Client: What is the target, and where is the site?

Consultant: It is thiopurine S-methyltransferase from Halochromatium salexigens, possibly just one domain. The site spans several strands and neighbouring helices and loops, mixing hydrophobic and charged side chains.

Client: The target sequence is: MGLYRAGKRESLPRDVRHLAKLLPDGVRSLLITLEYDQSRMKGPPFSVAEREVRTLFEPSFQVETLSVFDALAESPRFRARGLEALSERIYRLQRCARTP

The starting nanobody, numbered sequentially rather than by an antibody scheme, is: EVQLLESGGGLVQPGGSLRLSCAASGRSIRGYIMGWFRQAPGKGREFVATIIVRYDITYYGDSVKGRFTISRDNSKNTAYLQMNSLRAEDTAVYYCAAEELWDDDDDGDDGKLYWGQGTQVTVSS

The two are predicted to dock like this:
Amino acid sequence: MGLYRAGKRESLPRDVRHLAKLLPDGVRSLLITLEYDQSRMKGPPFSVAEREVRTLFEPSFQVETLSVFDALAESPRFRARGLEALSERIYRLQRCARTP
Amino acid sequence: EVQLLESGGGLVQPGGSLRLSCAASGRSIRGYIMGWFRQAPGKGREFVATIIVRYDITYYGDSVKGRFTISRDNSKNTAYLQMNSLRAEDTAVYYCAAEELWDDDDDGDDGKLYWGQGTQVTVSS
Repeated sequence: MGLYRAGKRESLPRDVRHLAKLLPDGVRSLLITLEYDQSRMKGPPFSVAEREVRTLFEPSFQVETLSVFDALAESPRFRARGLEALSERIYRLQRCARTP
Repeated sequence: EVQLLESGGGLVQPGGSLRLSCAASGRSIRGYIMGWFRQAPGKGREFVATIIVRYDITYYGDSVKGRFTISRDNSKNTAYLQMNSLRAEDTAVYYCAAEELWDDDDDGDDGKLYWGQGTQVTVSS
């Protein structure tokens, strides 16, 4: 089972396509993202909202939200850069079966 | 920048146990993925165990599953590797490693890994 961190870059759709090709059917992985108001901080790391995660991954993966953590208090570097809210999200990804 | 200081290695008989410690300073381990790797003489570095500290999510190498347990104590800023049912093939230098869960320079390159100095574990009759 793999662990992936998505910081929302211009390459993210390509990276999702690469994972979908590499992973065997039914394989489970974890995805961790940050979600915050992108107008408050430029990144990196970038904000990837849950809707974006589902749009990018659901064509090839089943997506389940496992955890949402309020990370602002433990992130003084990001608070100092202007954030007033910051959530960290964990998703389980399961590679959908492909037709042989 | 995090600094890692390993301890707890030593000589032990087969079937015995050891606990390795990796004390971190400079940064809280809560923002890190921490792990253990090992290197036997003449071999490459082998993955042993890893923990996503904030979530207590753990993974293990196949050769150590069921025998080793990675854990952490946030109040001591320390990760641990409990090694039980030790075998001769577990003999190696064990290294603690840490990688930031998020950093400001996450631009698509491999994340920076921080390494401890290594601690020797010898399993011998």

Consultant: The structures and binding effects that follow may be plausible, but all are computed, not measured. Each mutant is built on the running best and compared with it.

Client: What does Leu101Thr do, in the binder's CDR3?

Consultant: Leu101 makes a backbone hydrogen bond to target Arg5. The result is a large predicted loss, with no reliable pose. Threonine keeps that backbone, so leucine's side chain may help shape the loop.

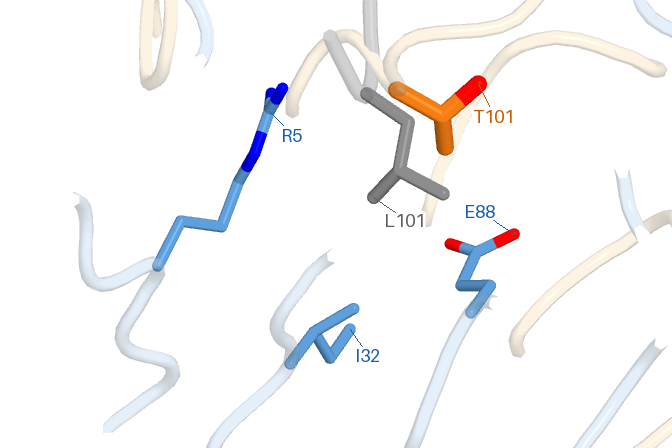
Leu101Thr near target Arg5, Ile32 and Glu88, with the old side chain gray, the new one orange and target residues blue. Dashes in these pictures mark polar contacts in a single prediction; some don't hold up in repeat predictions, and the text doesn't count them.

Client: And Trp102Gly, next door?

Consultant: Trp102 nestles against target Arg5, Ile32, Thr33, Leu34, Pro45 and Phe78, and hydrogen-bonds to Glu88. Glycine is predicted to diminish binding greatly. Its placement is uncertain, but removing the rings probably empties a largely hydrophobic pocket.

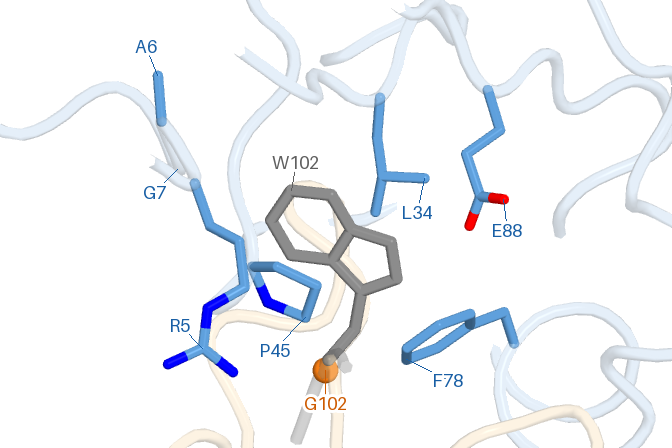
Trp102Gly, overlaid on the earlier pose, with target Leu34, Pro45, Phe78 and Glu88.

Client: What about Leu101Phe?

Consultant: This replaces the same leucine, whose backbone holds target Arg5. It is a predicted loss, without a dependable pose. Being hydrophobic is apparently not enough here.

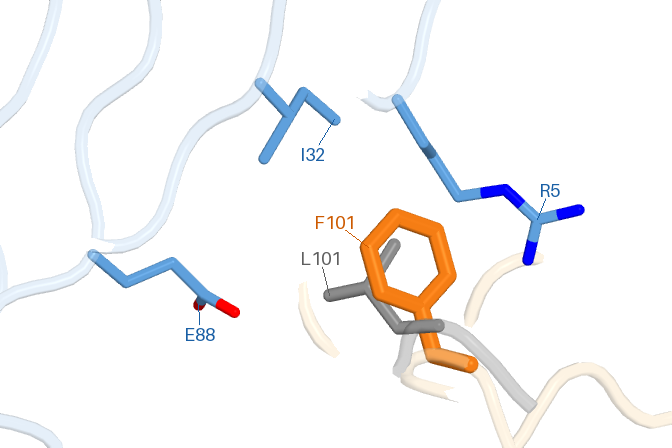
Leu101Phe beside target Arg5, Ile32 and Glu88.

Client: How does Arg54Tyr fare in CDR2?

Consultant: Arg54 lies against target Phe69 and forms salt bridges with Glu74 and Glu88. A large loss is predicted. No clear pose emerges, but neutral tyrosine cannot supply the positive charge those acids probably favor.

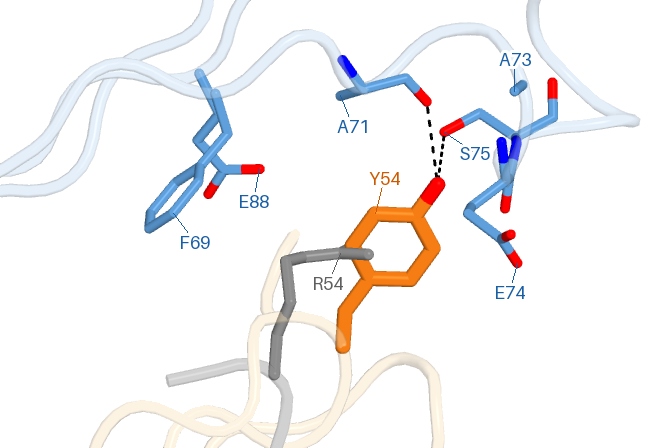
Arg54Tyr with target Phe69, Glu74 and Glu88.

Client: And Gly108Phe in CDR3?

Consultant: Gly108 has no lasting contact with the target. Phenylalanine is predicted to diminish binding and leaves the pose uncertain. The contacts don't explain this; perhaps the loop needs glycine's flexibility.

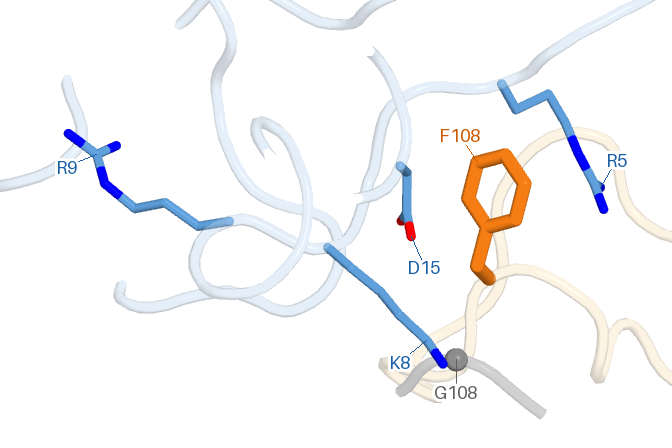
Gly108Phe with target Arg5, Lys8 and Arg9.

Client: What happens with Asp107Asn + Gly108Arg + Asp109Leu?

Consultant: None of these CDR3 residues touches the target steadily. Together the mutations give a large predicted loss and no trustworthy pose. Losing negative charge near an arginine-rich surface might contribute, as might losing the glycine.

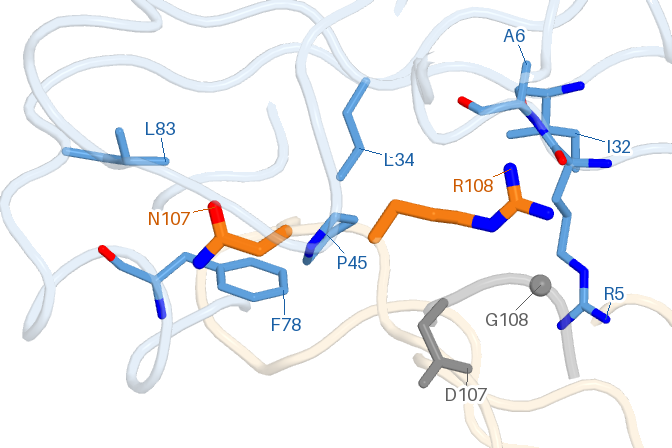
Gly108Arg and Asp107Asn, overlaid on the earlier pose, with target Arg5, Leu34 and Phe78.

Client: And Glu99Gly + Asp103Trp + Asp107Asn?

Consultant: In CDR3, Glu99 forms a salt bridge with target Arg5, Asp103 grazes Pro45, and Asp107 has no steady partner. The set is predicted to diminish binding sharply, leaving the pose unresolved. The missing bridge or the added bulk could be responsible.

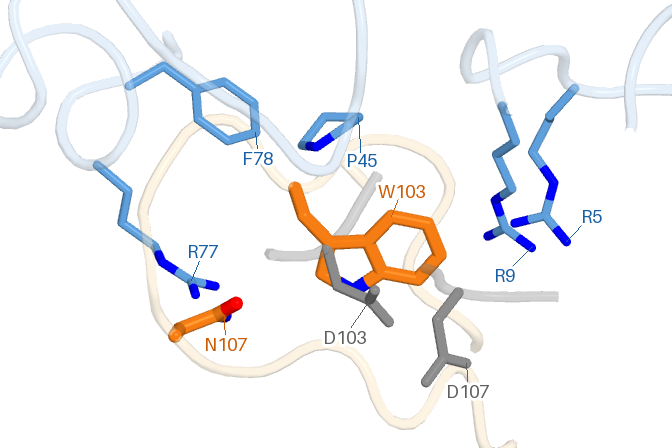
Asp103Trp and Asp107Asn, overlaid on the earlier pose, with target Arg5, Pro45 and Arg77.

Client: What about Arg27Tyr in CDR1?

Consultant: Arg27 sits near target Arg77, a like charge. Tyrosine brings a predicted loss, with no reliable placement. Removing a repulsion might be expected to help, so the contacts leave this unexplained.

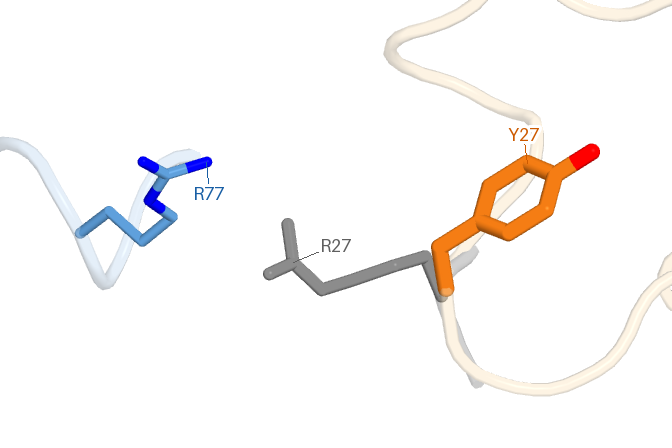
Arg27Tyr, overlaid on the earlier pose, with target Arg77.

Client: How about Asp104Val in CDR3?

Consultant: Asp104 forms salt bridges with target Arg77 and Arg81. Valine is predicted to boost binding, and this mutant becomes the running best. Val104 rests against target Met41, Arg77, Phe78 and Arg81, with a backbone hydrogen bond to Arg81. Binder Asp103 now pairs with Arg77, and Asp105 with Arg81. The loop seems to add hydrophobic contact while neighbouring acids take over the charge pairing.

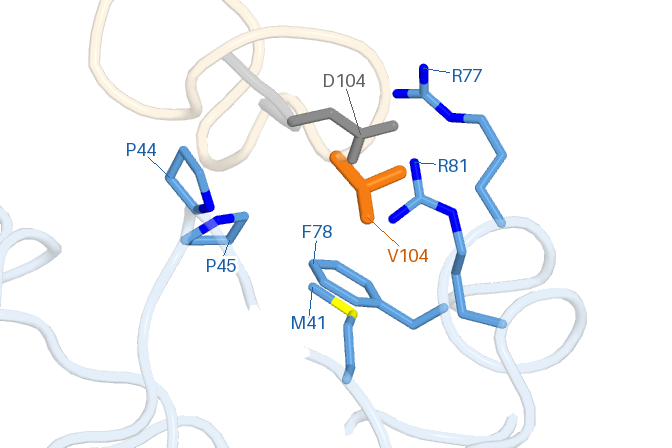
Asp104Val with target Met41, Arg77, Phe78 and Arg81.

Client: Next, Ser28Thr + Arg30Asn + Gly31Asn?

Consultant: Of these CDR1 residues, only Arg30 holds the target steadily, through contact and a salt bridge with Glu74. The outcome is a large predicted loss. None of the new residues finds a stable partner. The lost bridge is a likely cause, though it is not isolated.

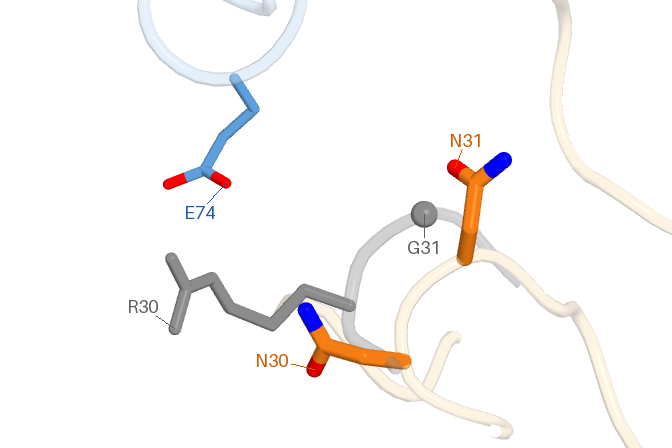
Arg30Asn and Gly31Asn with target Glu74.

Client: And Ile52Tyr in CDR2?

Consultant: Ile52 leans on target Leu3. Tyrosine is predicted to diminish binding greatly. The pose is uncertain, but a long, polar-tipped ring may fit poorly against these hydrophobic strand residues.

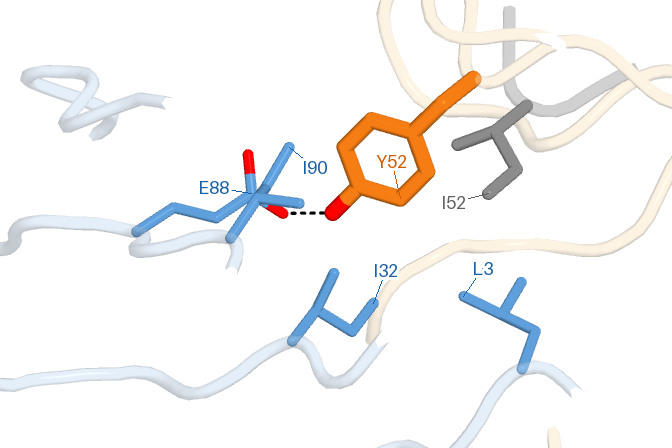
Ile52Tyr with target Leu3, Ile32 and Ile90.

Client: What does Leu101Gly do?

Consultant: It strips the side chain from the leucine that bonds to target Arg5 through its backbone. The predicted loss is large. Gly101 only brushes Arg5, and the nanobody shifts. Binder Ile33 replaces Ile52 against target Leu3, Ile57 reaches Phe69 and Trp102 meets Gly7, while Arg54 loses Phe69 and its bridge to Glu88. Leucine's particular size and shape probably position the loop.

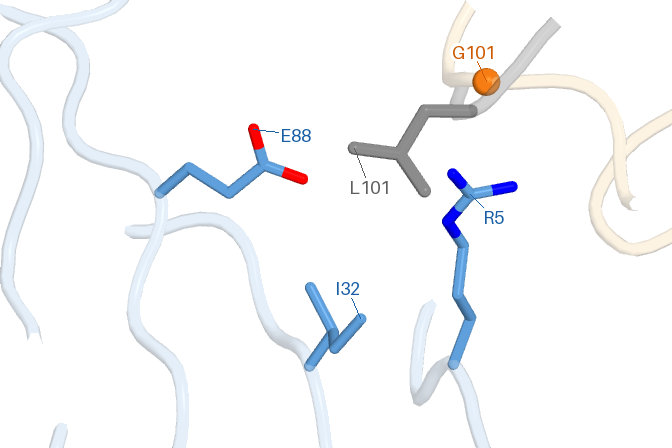
Leu101Gly with target Arg5, Ile32 and Glu88.

Client: And Tyr55Phe + Ile57Val + Asp105Leu?

Consultant: In CDR2, Tyr55 contacts target Phe69, Glu88 and Ile90, hydrogen-bonding to Glu88, and Ile57 touches Leu30. Asp105 in CDR3 now bridges Arg77 and Arg81. A large loss is predicted, with no settled pose. Losing both the hydroxyl and the acid may cost important polar bonds.

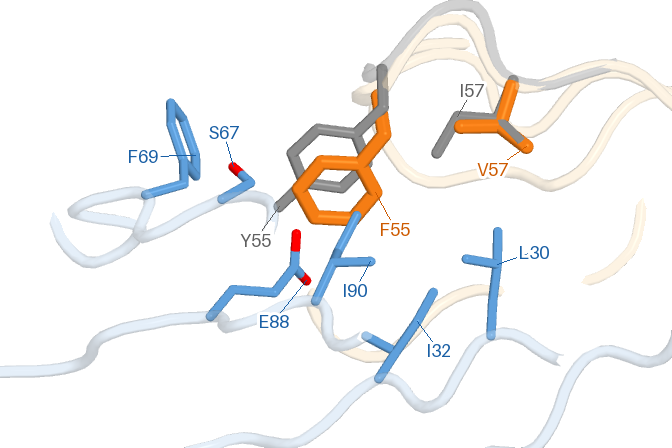
Tyr55Phe and Ile57Val, overlaid on the earlier pose, with target Leu30, Phe69, Glu88 and Ile90.

Client: What about Tyr55Ser + Ile57Leu + Leu101Val?

Consultant: The original residues engage target Phe69, Glu88 and Ile90, then Leu30, then Arg5, respectively. This combination is predicted to diminish binding heavily. Ser55 just skims target Ser67 and Ile90, Leu57 meets Leu66 and Ile90, and Val101 touches Ile32. Binder Ile52 gains Ile90, while Asp105 loses its bridge to Arg81. Serine may be too short to reach Glu88, but replacing Leu101 could also account for the loss.

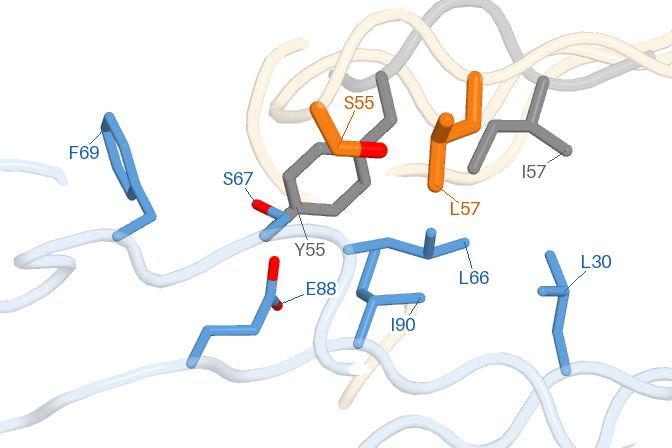
Tyr55Ser and Ile57Leu with target Leu66, Ser67, Glu88 and Ile90.

Client: And Tyr55His alone?

Consultant: Tyr55 offers its ring to target Phe69 and Ile90 and a hydrogen bond to Glu88. Histidine gives a predicted gain and joins Val104 in the running best. It keeps those contacts and adds a hydrogen bond to target Ser67, probably because its compact ring has two polar nitrogens. Nearby, binder Ile52 moves from Leu3 to Ile90, Ile33 picks up Leu3, and Ile57 trades Leu30 for Leu66. Asp105 loses its bridge to Arg81.

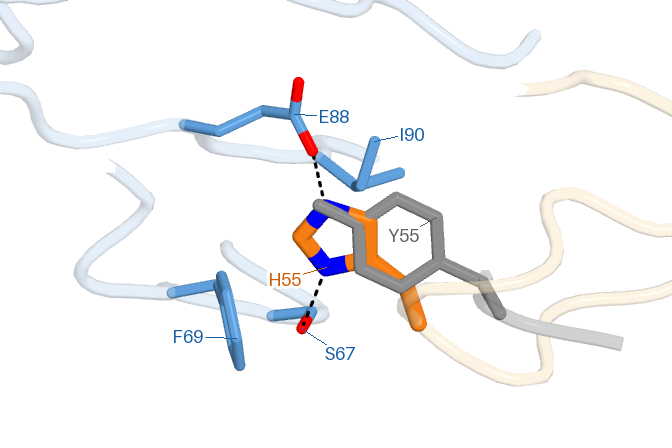
Tyr55His with target Ser67, Phe69, Glu88 and Ile90.

Client: How does Tyr59Asp + Trp102Leu + Asp107Lys fare?

Consultant: Tyr59 in CDR2 lies against target Met1 and hydrogen-bonds to its backbone, Trp102 fills its pocket, and Asp107 has no steady contact. The result is a large predicted loss. Asp59 hardly reaches Met1, which binder Phe47 now touches. Leu102 keeps only Leu34 and Glu88, and Lys107 finds no partner. Binder Arg27 and Asp105 also leave Arg77, and Arg30 loses close packing with Glu74. An underfilled pocket is plausible, though the mutations can't be separated.

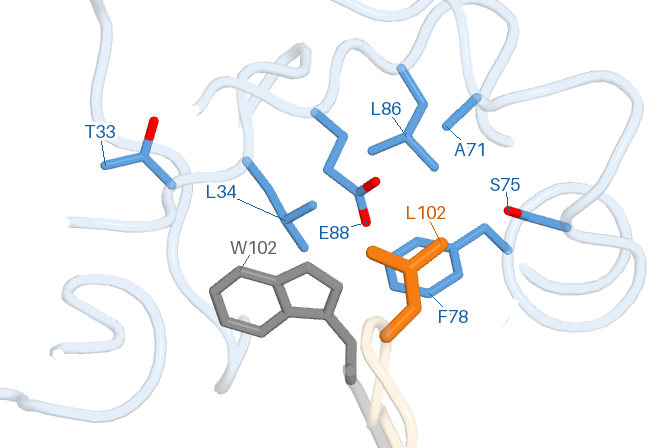
Trp102Leu with target Leu34, Phe78 and Glu88.

Client: And Glu99Asp + Asp103Val + Val104Ile?

Consultant: Glu99 bridges target Arg5, and Asp103 now just grazes Pro45. Val104 contacts Arg77 and Phe78, with a backbone bond to Arg81. These mutations are predicted to boost binding and enter the running best. Asp99 keeps the bridge, Val103 lightly touches Pro44 and Pro45, and Ile104 lies against Arg77, Phe78 and Arg81. Binder Asp105 switches its bridge from Arg77 to Arg81 and gains a backbone hydrogen bond with Pro44. The loop may sit more snugly, but no single mutation can take the credit.

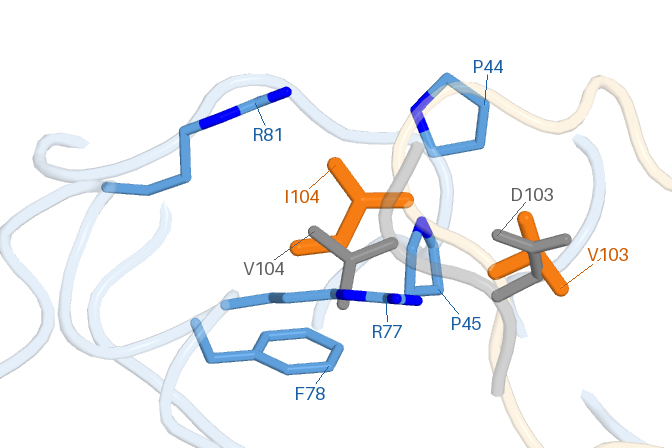
Val104Ile and Asp103Val with target Pro44, Pro45, Arg77, Phe78 and Arg81.

Client: Which design is best overall?

Consultant: That last mutant, which differs from the start by Tyr55His + Glu99Asp + Asp103Val + Asp104Ile. It shows a large predicted gain over the start, with a confidently modelled interface.

Its sequence is: EVQLLESGGGLVQPGGSLRLSCAASGRSIRGYIMGWFRQAPGKGREFVATIIVRHDITYYGDSVKGRFTISRDNSKNTAYLQMNSLRAEDTAVYYCAADELWVIDDDGDDGKLYWGQGTQVTVSS

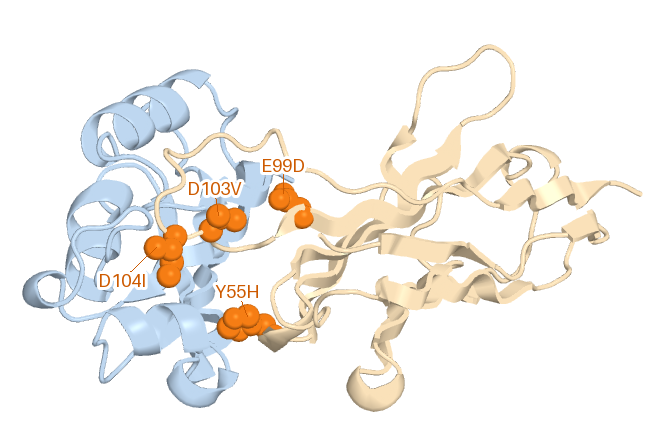
The final complex, with the target pale blue, the binder pale orange and side chains that differ from the start as orange spheres.

Client: So what does this target want from a binder?

Consultant: In CDR3, the predictions favor tryptophan at 102, filling the pocket around target Leu34, Pro45 and Phe78, with leucine beside it at 101. They favor a branched hydrophobic residue at 104 against target Phe78, and acids at 99 and 105 facing Arg5 and Arg81.

Elsewhere, they favor arginines at binder positions 30 and 54 for target Glu74, with Arg54 also reaching Glu88. Position 55 suits a hydrogen-bonding ring, especially histidine, between target Ser67 and Glu88. Binder Ile33, Ile52, Ile57 and Tyr59 cover the hydrophobic surface from target Met1 and Leu3 to Ile90.

The predictions argue against shrinking Trp102, replacing Leu101, neutralizing those arginines, or putting bulky rings at 27, 52 or 108. Removing several CDR3 acids at once also looks risky, although trading one for hydrophobic contact is favored where its neighbours can keep the charge pairing.